The target is a transporter from Bacillota, possibly just one domain of it.

Target sequence: MGFIPQQGPTSPPPSYVPQMSPYAVDLGTISGCLDQYTFIWLNNGDSFWFYLTFVGRTSILGYRFFGGRWNPYTVNLREIISFSCY

Starting minibinder sequence: VNKKAFKEFMELFRSQISLAIEINRALRNGDSDVRSLAPEFLEITDEDLDEIERFLDEEAESASDEERKELDMMFDFVEFFKSIKRKLKKLAKQ

Here is the predicted structure of the unmutated complex.
Amino acid sequence: MGFIPQQGPTSPPPSYVPQMSPYAVDLGTISGCLDQYTFIWLNNGDSFWFYLTFVGRTSILGYRFFGGRWNPYTVNLREIISFSCY
Amino acid sequence: VNKKAFKEFMELFRSQISLAIEINRALRNGDSDVRSLAPEFLEITDEDLDEIERFLDEEAESASDEERKELDMMFDFVEFFKSIKRKLKKLAKQ
Repeated sequence: MGFIPQQGPTSPPPSYVPQMSPYAVDLGTISGCLDQYTFIWLNNGDSFWFYLTFVGRTSILGYRFFGGRWNPYTVNLREIISFSCY
Repeated sequence: VNKKAFKEFMELFRSQISLAIEINRALRNGDSDVRSLAPEFLEITDEDLDEIERFLDEEAESASDEERKELDMMFDFVEFFKSIKRKLKKLAKQ
């Protein structure tokens, strides 16, 4: 294996945090955030920038930014209370 | 859940996930360079994916709610890799 794949986007996420909608969002629309920085709020109180690369039946796959880099990460759709992307 | 098998399958996916993500982006963007990457990606075979899916079906029958979250993640990995391999096979036939 001579190819070393790029791990996530080349830039860190935006420095701002979007305002969360006070209402639950339709998770069926999250595929509109493919290949975009997506801010995610979880029902456990966590929130973070995510780079969305795949929407599965029960989860999304992509990268979460922590430790100064993008890390592969999966989020269960049932745990998401809101998301925001442009 | 059979922890040994689960860890082995997760390591297989983990070793290839960044490459798979980059190939998927190239496929969506119509990037011709993806053809030069496809042979190196094929370390995960269709047989591997079928075996993992059978494992997931069996483990899901008795999984707790917490265990099911992890199995669901692996199901999505299986579907992700299958979709990429299907697209690469179509491209190779052109």

All structures and changes in binding described here are computed predictions, not measurements.

Set against the starting design, I17W/N24Q/F80N is predicted to bind less well. In the starting binder, Ile17 rests against the target's Leu61 and Pro72, Asn24 grazes its Thr53, and Phe80 covers its Phe54 and Leu61. The variant cannot be placed reliably, so its contacts are unknown. Tryptophan may be too bulky, or asparagine a poor cover for a hydrophobic patch, but the effects cannot be separated. The starting sequence remains the working design.

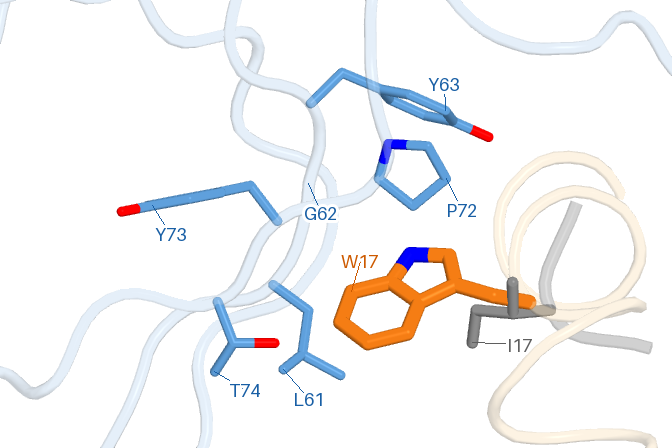
I17W near the target's Leu61, Pro72 and Tyr73, with the old side chain gray, the new one orange and target residues blue. Throughout, dashed lines are the polar contacts of just the one model drawn; the text follows the consensus of the predictions, so the two can differ.

The binder with R14W is predicted to be a stronger hit than the working design. Its Arg14, in helix 1, had no consistent contact, and tryptophan only brushes the target's Thr74. Elsewhere the binder gains contacts with the target's Leu61, Thr53 and Thr58, although its Phe77 leaves Leu61. So light a touch hardly explains the gain, which may come from a small resettling of the interface. R14W is carried forward.

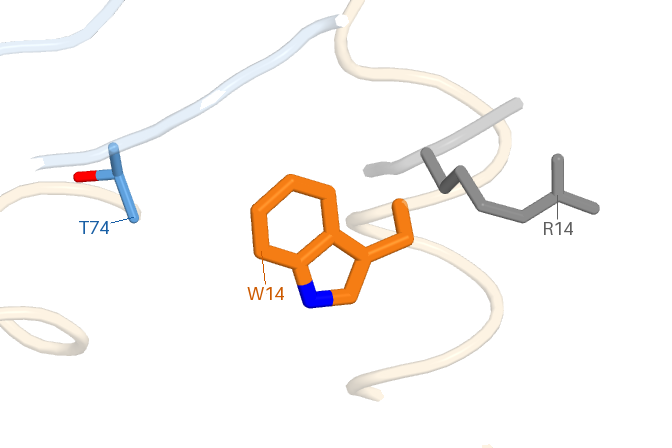
R14W beside the target's Thr74.

After R28K, the binder is expected to hold the target more loosely than the working design does. Its Arg28 forms a salt bridge with the target's Asp35 and a hydrogen bond to the backbone of Thr53, while the lysine variant has no dependable modelled position. Lysine keeps the charge but lacks arginine's broad guanidinium group, which may be needed to reach both partners in this particular design. Arg28 stays.

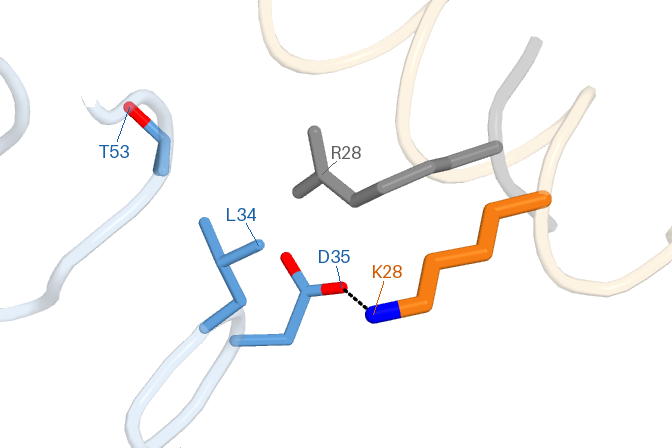
R28K with the target's Leu34, Asp35 and Thr53.

A5Q/I17F/I21L gives a far better predicted binder. Like isoleucine, the binder's Phe17 meets the target's Leu61 and Pro72, but its ring extends to Tyr73 and Thr74. Leu21 keeps the target's Thr53 and Tyr63 and trades Leu61 for Gly62 and Pro72. The binder shifts, and its Arg25 now hydrogen-bonds to the backbone of the target's Gly8, while its Arg28 loses the bond to Thr53.

Position 5 stays clear of the target, so the likely cause is a better hydrophobic fit at 17 and 21, though neither mutation is isolated. This becomes the working design.

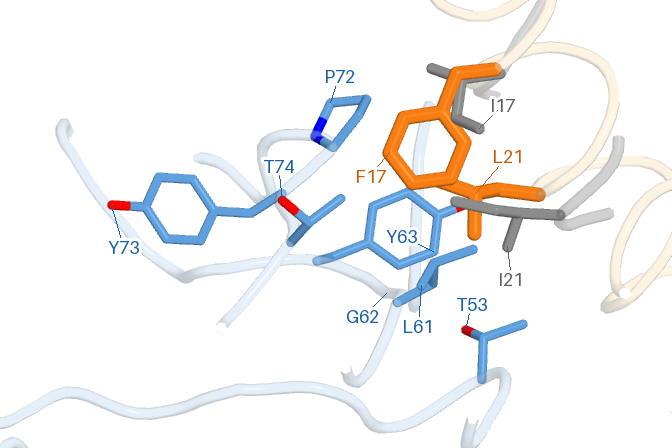
I17F and I21L against the target's Thr53, Leu61, Tyr63, Pro72, Tyr73 and Thr74.

F17L/E79D/S83E is a large predicted loss for binding. The binder's Leu17 retains only the target's Pro72, giving up Leu61, Tyr73 and Thr74. In helix 4, Asp79 exchanges glutamate's contact with the target's Phe54 for a salt bridge to its Arg57, and position 83 loses its faint touch on Phe54. The missing ring is a plausible cause, and the new salt bridge does not rescue the combination, which is dropped.

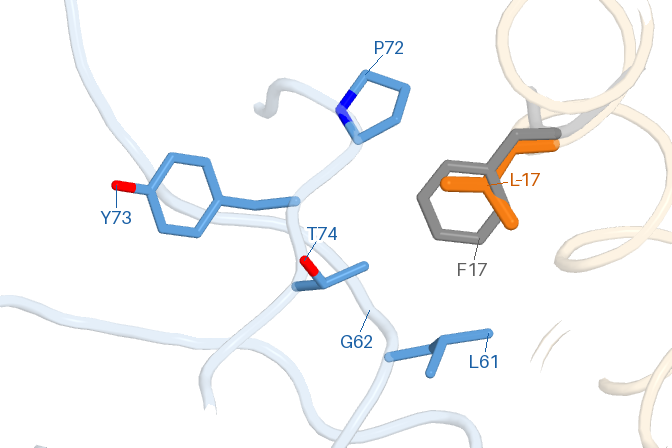
F17L beside the target's Leu61, Pro72, Tyr73 and Thr74.

For binding to the target, E43A/F77I/S83F is predicted to be about neutral. The binder's position 43 is away from the interface, Ile77 meets the target's Leu61 as phenylalanine did, and Phe83 lies against its Phe54 more fully than serine. Meanwhile the binder's Phe17 loses Tyr73, and its Asp76 loses a hydrogen bond to Ser59. These changes may cancel, or each may matter little. The working design is unchanged.

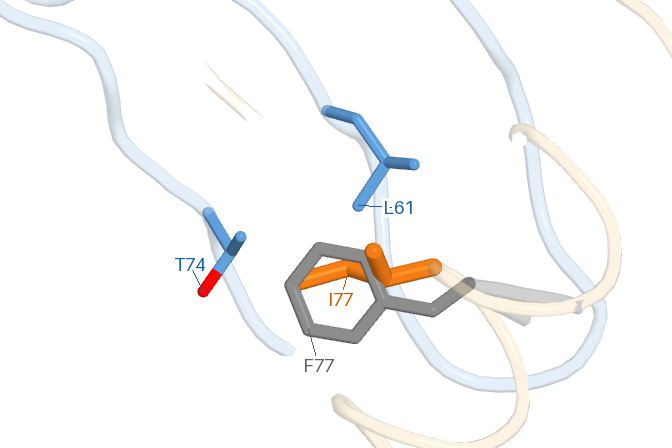
F77I near the target's Leu61 and Thr74.

Comparing R28Y/L37R/F77L with the working design, the predicted advantage goes to the working design. The binder's Tyr28 still touches the target's Asp35 but has no charge for a salt bridge. Arg37, in helix 2, gives up leucine's contact with the target's Pro5, and Leu77 hardly reaches its Leu61. Each mutation weakens a contact, so none can be singled out, and none is kept.

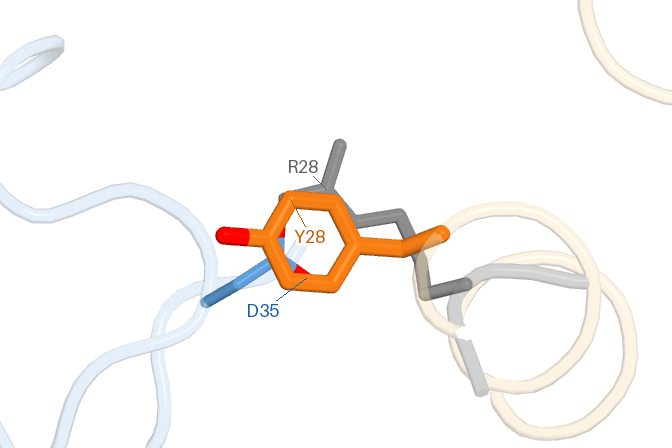
R28Y next to the target's Asp35.

The binder with F17I/R28K/F80L is modelled as a far weaker hit, with no trustworthy placement. It loses both the Phe17 ring and the Phe80 ring, which spans the target's Thr53, Phe54 and Leu61, along with the arginine paired with Asp35. Smaller aliphatic side chains probably cover this hydrophobic surface less completely, though R28K has already hurt on its own. The variant is set aside.

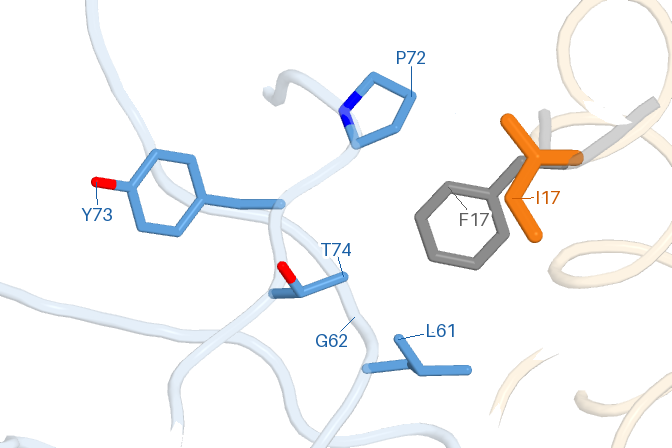
F17I with the target's Leu61, Pro72, Tyr73 and Thr74.

After D72E, the binder is predicted to hold on about as tightly as the working design. Either acid at this helix 4 position touches the target's Thr58, but aspartate pairs with its Arg57 and the longer glutamate with its Arg78. One salt bridge replaces another, which may explain the tie. Asp72 stays in the working design.

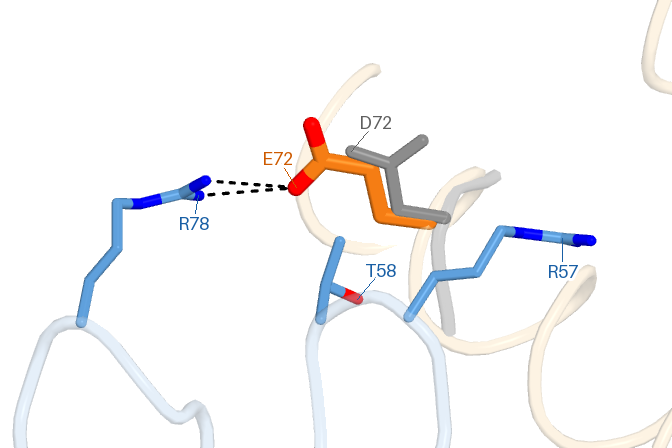
D72E among the target's Arg57, Thr58 and Arg78.

D76E/E79H/F80L yields a far worse predicted binder, whose position on the target is uncertain. In the working design, Asp76 sits against the target's Gly56 and hydrogen-bonds to the backbone of Arg57, Thr58 and Ser59, as well as to the latter two side chains. Such a network depends on exact reach, so glutamate's extra carbon could disrupt it. However, the binder's Glu79 and Phe80, both touching the target's Phe54, change too and may share the blame. Nothing is carried forward.

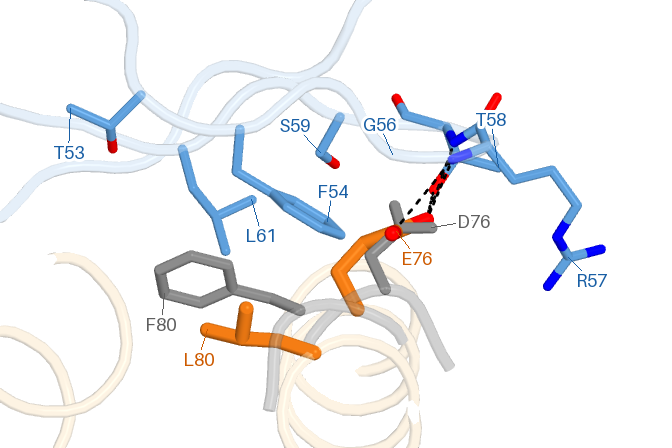
D76E and F80L with the target's Phe54, Gly56, Arg57, Thr58, Ser59 and Leu61.

F17L/L21V/S83I is expected to be a heavy loss for binding. The binder's Leu17 only skims the target's Leu61 and Pro72, and the shorter Val21 keeps Thr53 and Tyr63 but loses Gly62 and Pro72. Ile83 gains a firmer contact with the target's Phe54, and the binder shifts. Shrinking two side chains a helical turn apart probably leaves their shared patch underfilled. The working design stands.

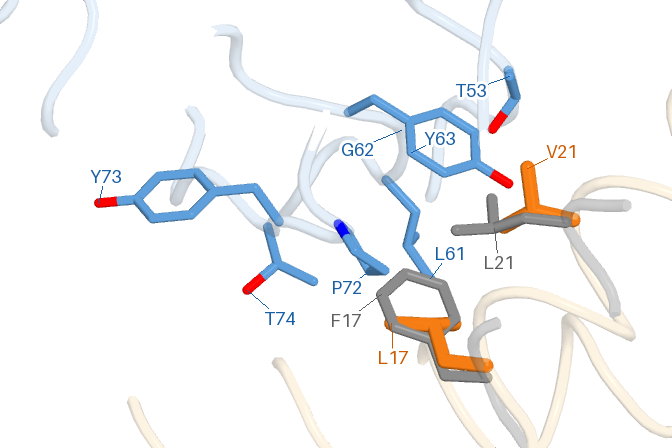
F17L and L21V facing the target's Thr53, Leu61, Gly62, Tyr63 and Pro72.

For binding to the target, R25M/D33K/D72E is predicted to be beneficial. The binder's Arg25 touched the target's Gly8, Tyr51 and Tyr63 and hydrogen-bonded to Gly8. Met25 gives up that bond and Tyr63, lying instead against Gly8, Pro9 and Tyr51. Glu72 again pairs with the target's Arg78, and the binder's Phe77 picks up Thr74.

Since Lys33 makes no lasting contact and D72E alone was neutral, methionine is the likeliest contributor, though it is not tested alone. A flexible nonpolar chain should suit a proline and an aromatic ring. All three mutations enter the working design.

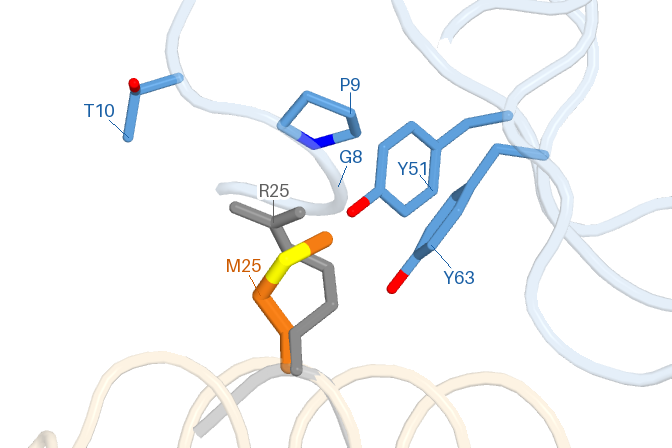
R25M beside the target's Gly8, Pro9, Tyr51 and Tyr63.

Between L88I and the working design, the prediction is roughly a tie. Neither side chain at this helix 4 position engages the target, and the two are similar in size and hydrophobicity. The binder's Phe77 loses its contact with the target's Thr74 at no evident cost. Leu88 is retained.

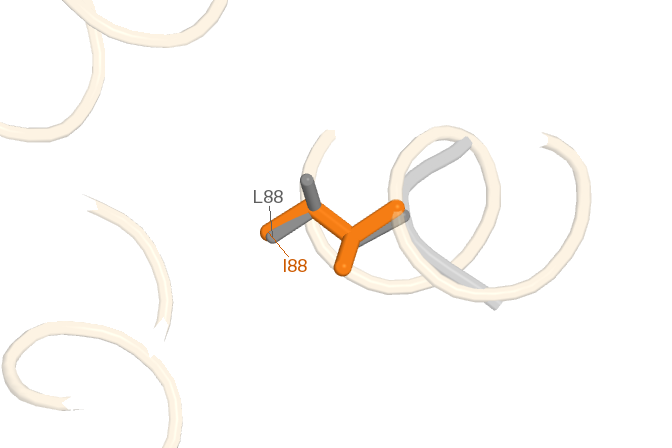
L88I, with no target residue near enough to draw.

The binder with L21F is predicted to be a far weaker hit. Its Phe21 keeps the target's Thr53, Gly62 and Tyr63 and swaps Pro72 for Leu61. The damage appears next door, where the binder's Phe17 loses Leu61 and Tyr73 and its Trp14 loses Thr74. New helix 4 contacts with the target's Arg57 do not compensate. This single mutation suggests that a rigid ring at 21 displaces its neighbors, so Leu21 stays.

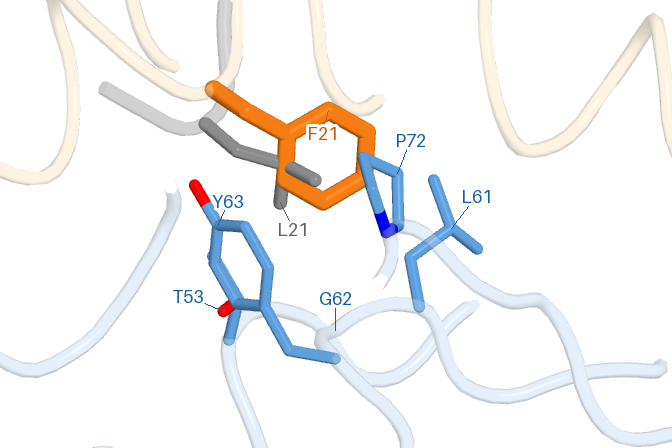
L21F against the target's Thr53, Leu61, Gly62, Tyr63 and Pro72.

After F17L/L21K/E72A, the binder is expected to hold on far more loosely, and no reliable complex emerges. The mutations remove the ring at 17, put a charge where Leu21 met the target's Tyr63 and Pro72, and delete the acid paired with its Arg78. Burying lysine without a partner is generally costly, but any of these changes could contribute. All are discarded.

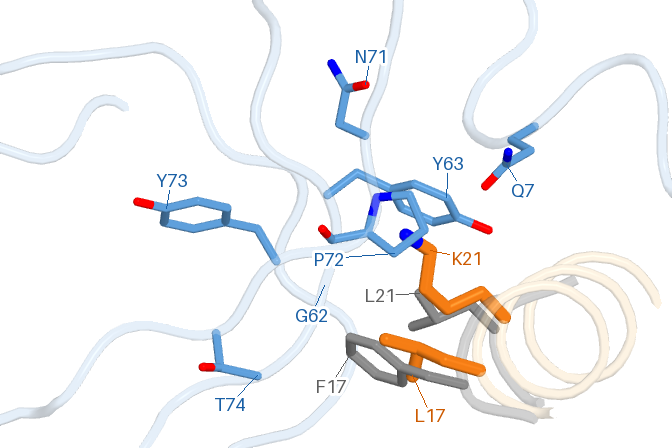
F17L and L21K laid onto the working design's pose, near the target's Tyr63, Pro72, Tyr73 and Thr74.

F9N/L42N/I84V brings essentially no change in predicted binding. None of these binder positions contacts the target consistently, before or after, which probably explains the result. Replacing hydrophobic residues with asparagine could still affect the binder's own stability, a separate question. The working design is kept.

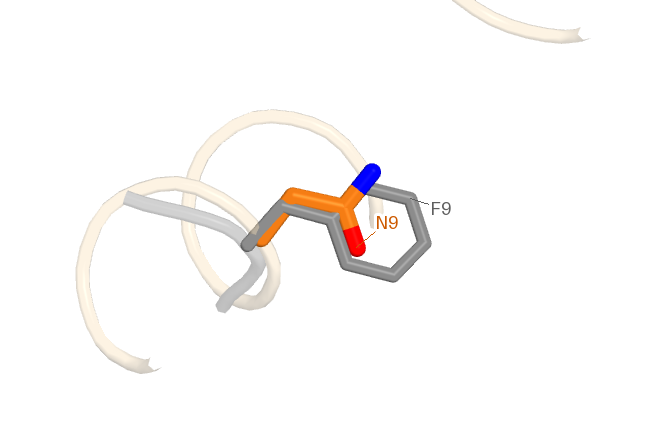
F9N, with no target residue within drawing range.

R28K/E72D/K93A is predicted to be roughly binding-neutral. The binder's Lys28 still touches the target's Asp35 and its Asp72 still touches Thr58, but the salt bridges to Asp35 and Arg78 are both gone. Position 93 is out of contact. R28K hurt earlier, so perhaps the improved hydrophobic contacts now make the binder less dependent on that arginine. The variant is not adopted.

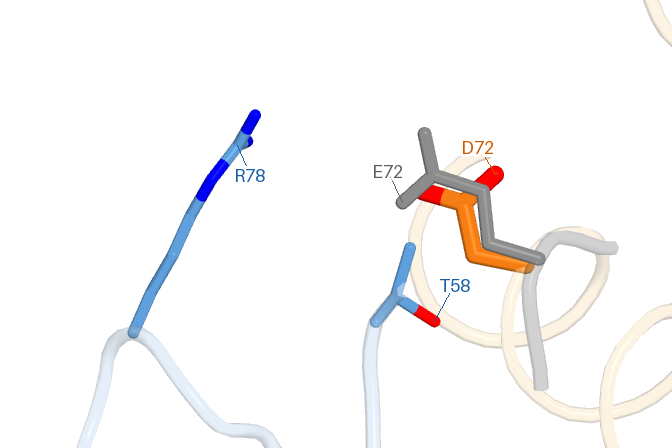
E72D near the target's Thr58 and Arg78.

For binding to the target, S18D/L21M/E72L is predicted to be strongly detrimental, with no credible placement. Aspartate puts a charge where the binder's Ser18 lightly met the target's Gln7 and Pro72. Methionine replaces the branched Leu21, and Leu72 cannot pair with the target's Arg78. Losing that bridge was just tolerated, which points toward the helix 1 mutations without proving it. The working design stays.

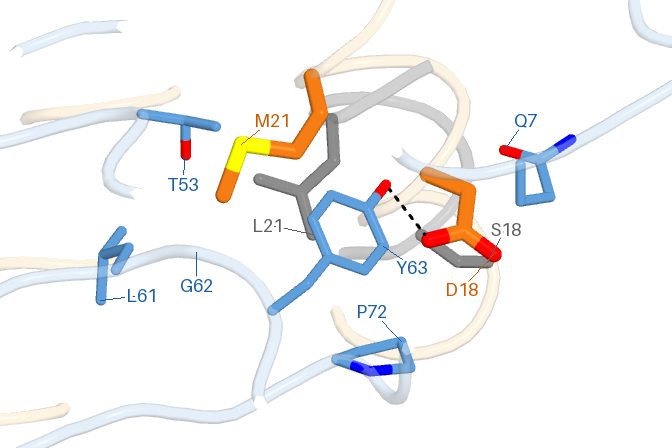
S18D and L21M near the target's Gln7, Thr53, Tyr63 and Pro72.

The best design carries A5Q/R14W/I17F/I21L/R25M/D33K/D72E. It is predicted to bind far better than the start, through a confidently modelled interface.

Final sequence: VNKKQFKEFMELFWSQFSLALEINMALRNGDSKVRSLAPEFLEITDEDLDEIERFLDEEAESASDEERKELEMMFDFVEFFKSIKRKLKKLAKQ

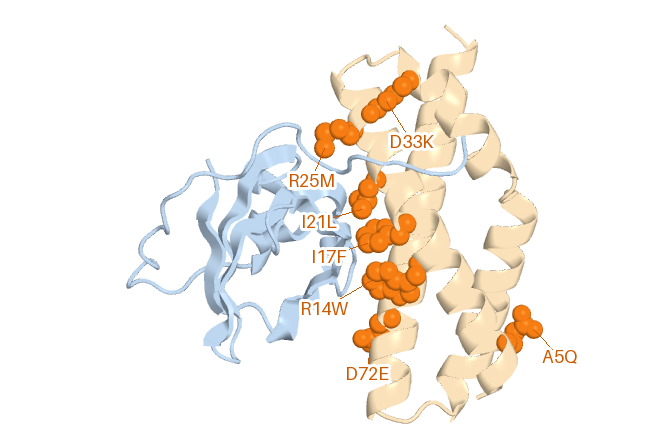
The whole final complex, with the target pale blue, the binder pale orange and side chains that differ from the start as orange spheres.

The predictions favor a binder whose helices 1 and 4 closely cover the target's strand surface around Phe54, Leu61, Tyr63 and Pro72. On helix 1, they favor phenylalanine at 17, reaching from Leu61 to Thr74, and leucine at 21, against Thr53, Tyr63 and Pro72. Tryptophan at 14 helps near Thr74, and methionine at 25 appears to suit Pro9 and Tyr51.

On helix 4, they favor keeping Asp76 for hydrogen bonds to the target's Arg57 through Ser59, and Phe80 over its Phe54 and Leu61, although both were only changed alongside other positions. Binder position 77 accepts phenylalanine or isoleucine against Leu61. Arginine at 28 and an acid at 72 complement the target's Asp35 and nearby arginines, but their salt bridges appear dispensable in the best design.

The clearest thing to avoid is phenylalanine at 21. Designs with valine, methionine or lysine there also have poor predicted binding, as do those that shrink Phe17 or Phe80 or lengthen Asp76. At the central positions, the predictions favor a precise fit over added bulk.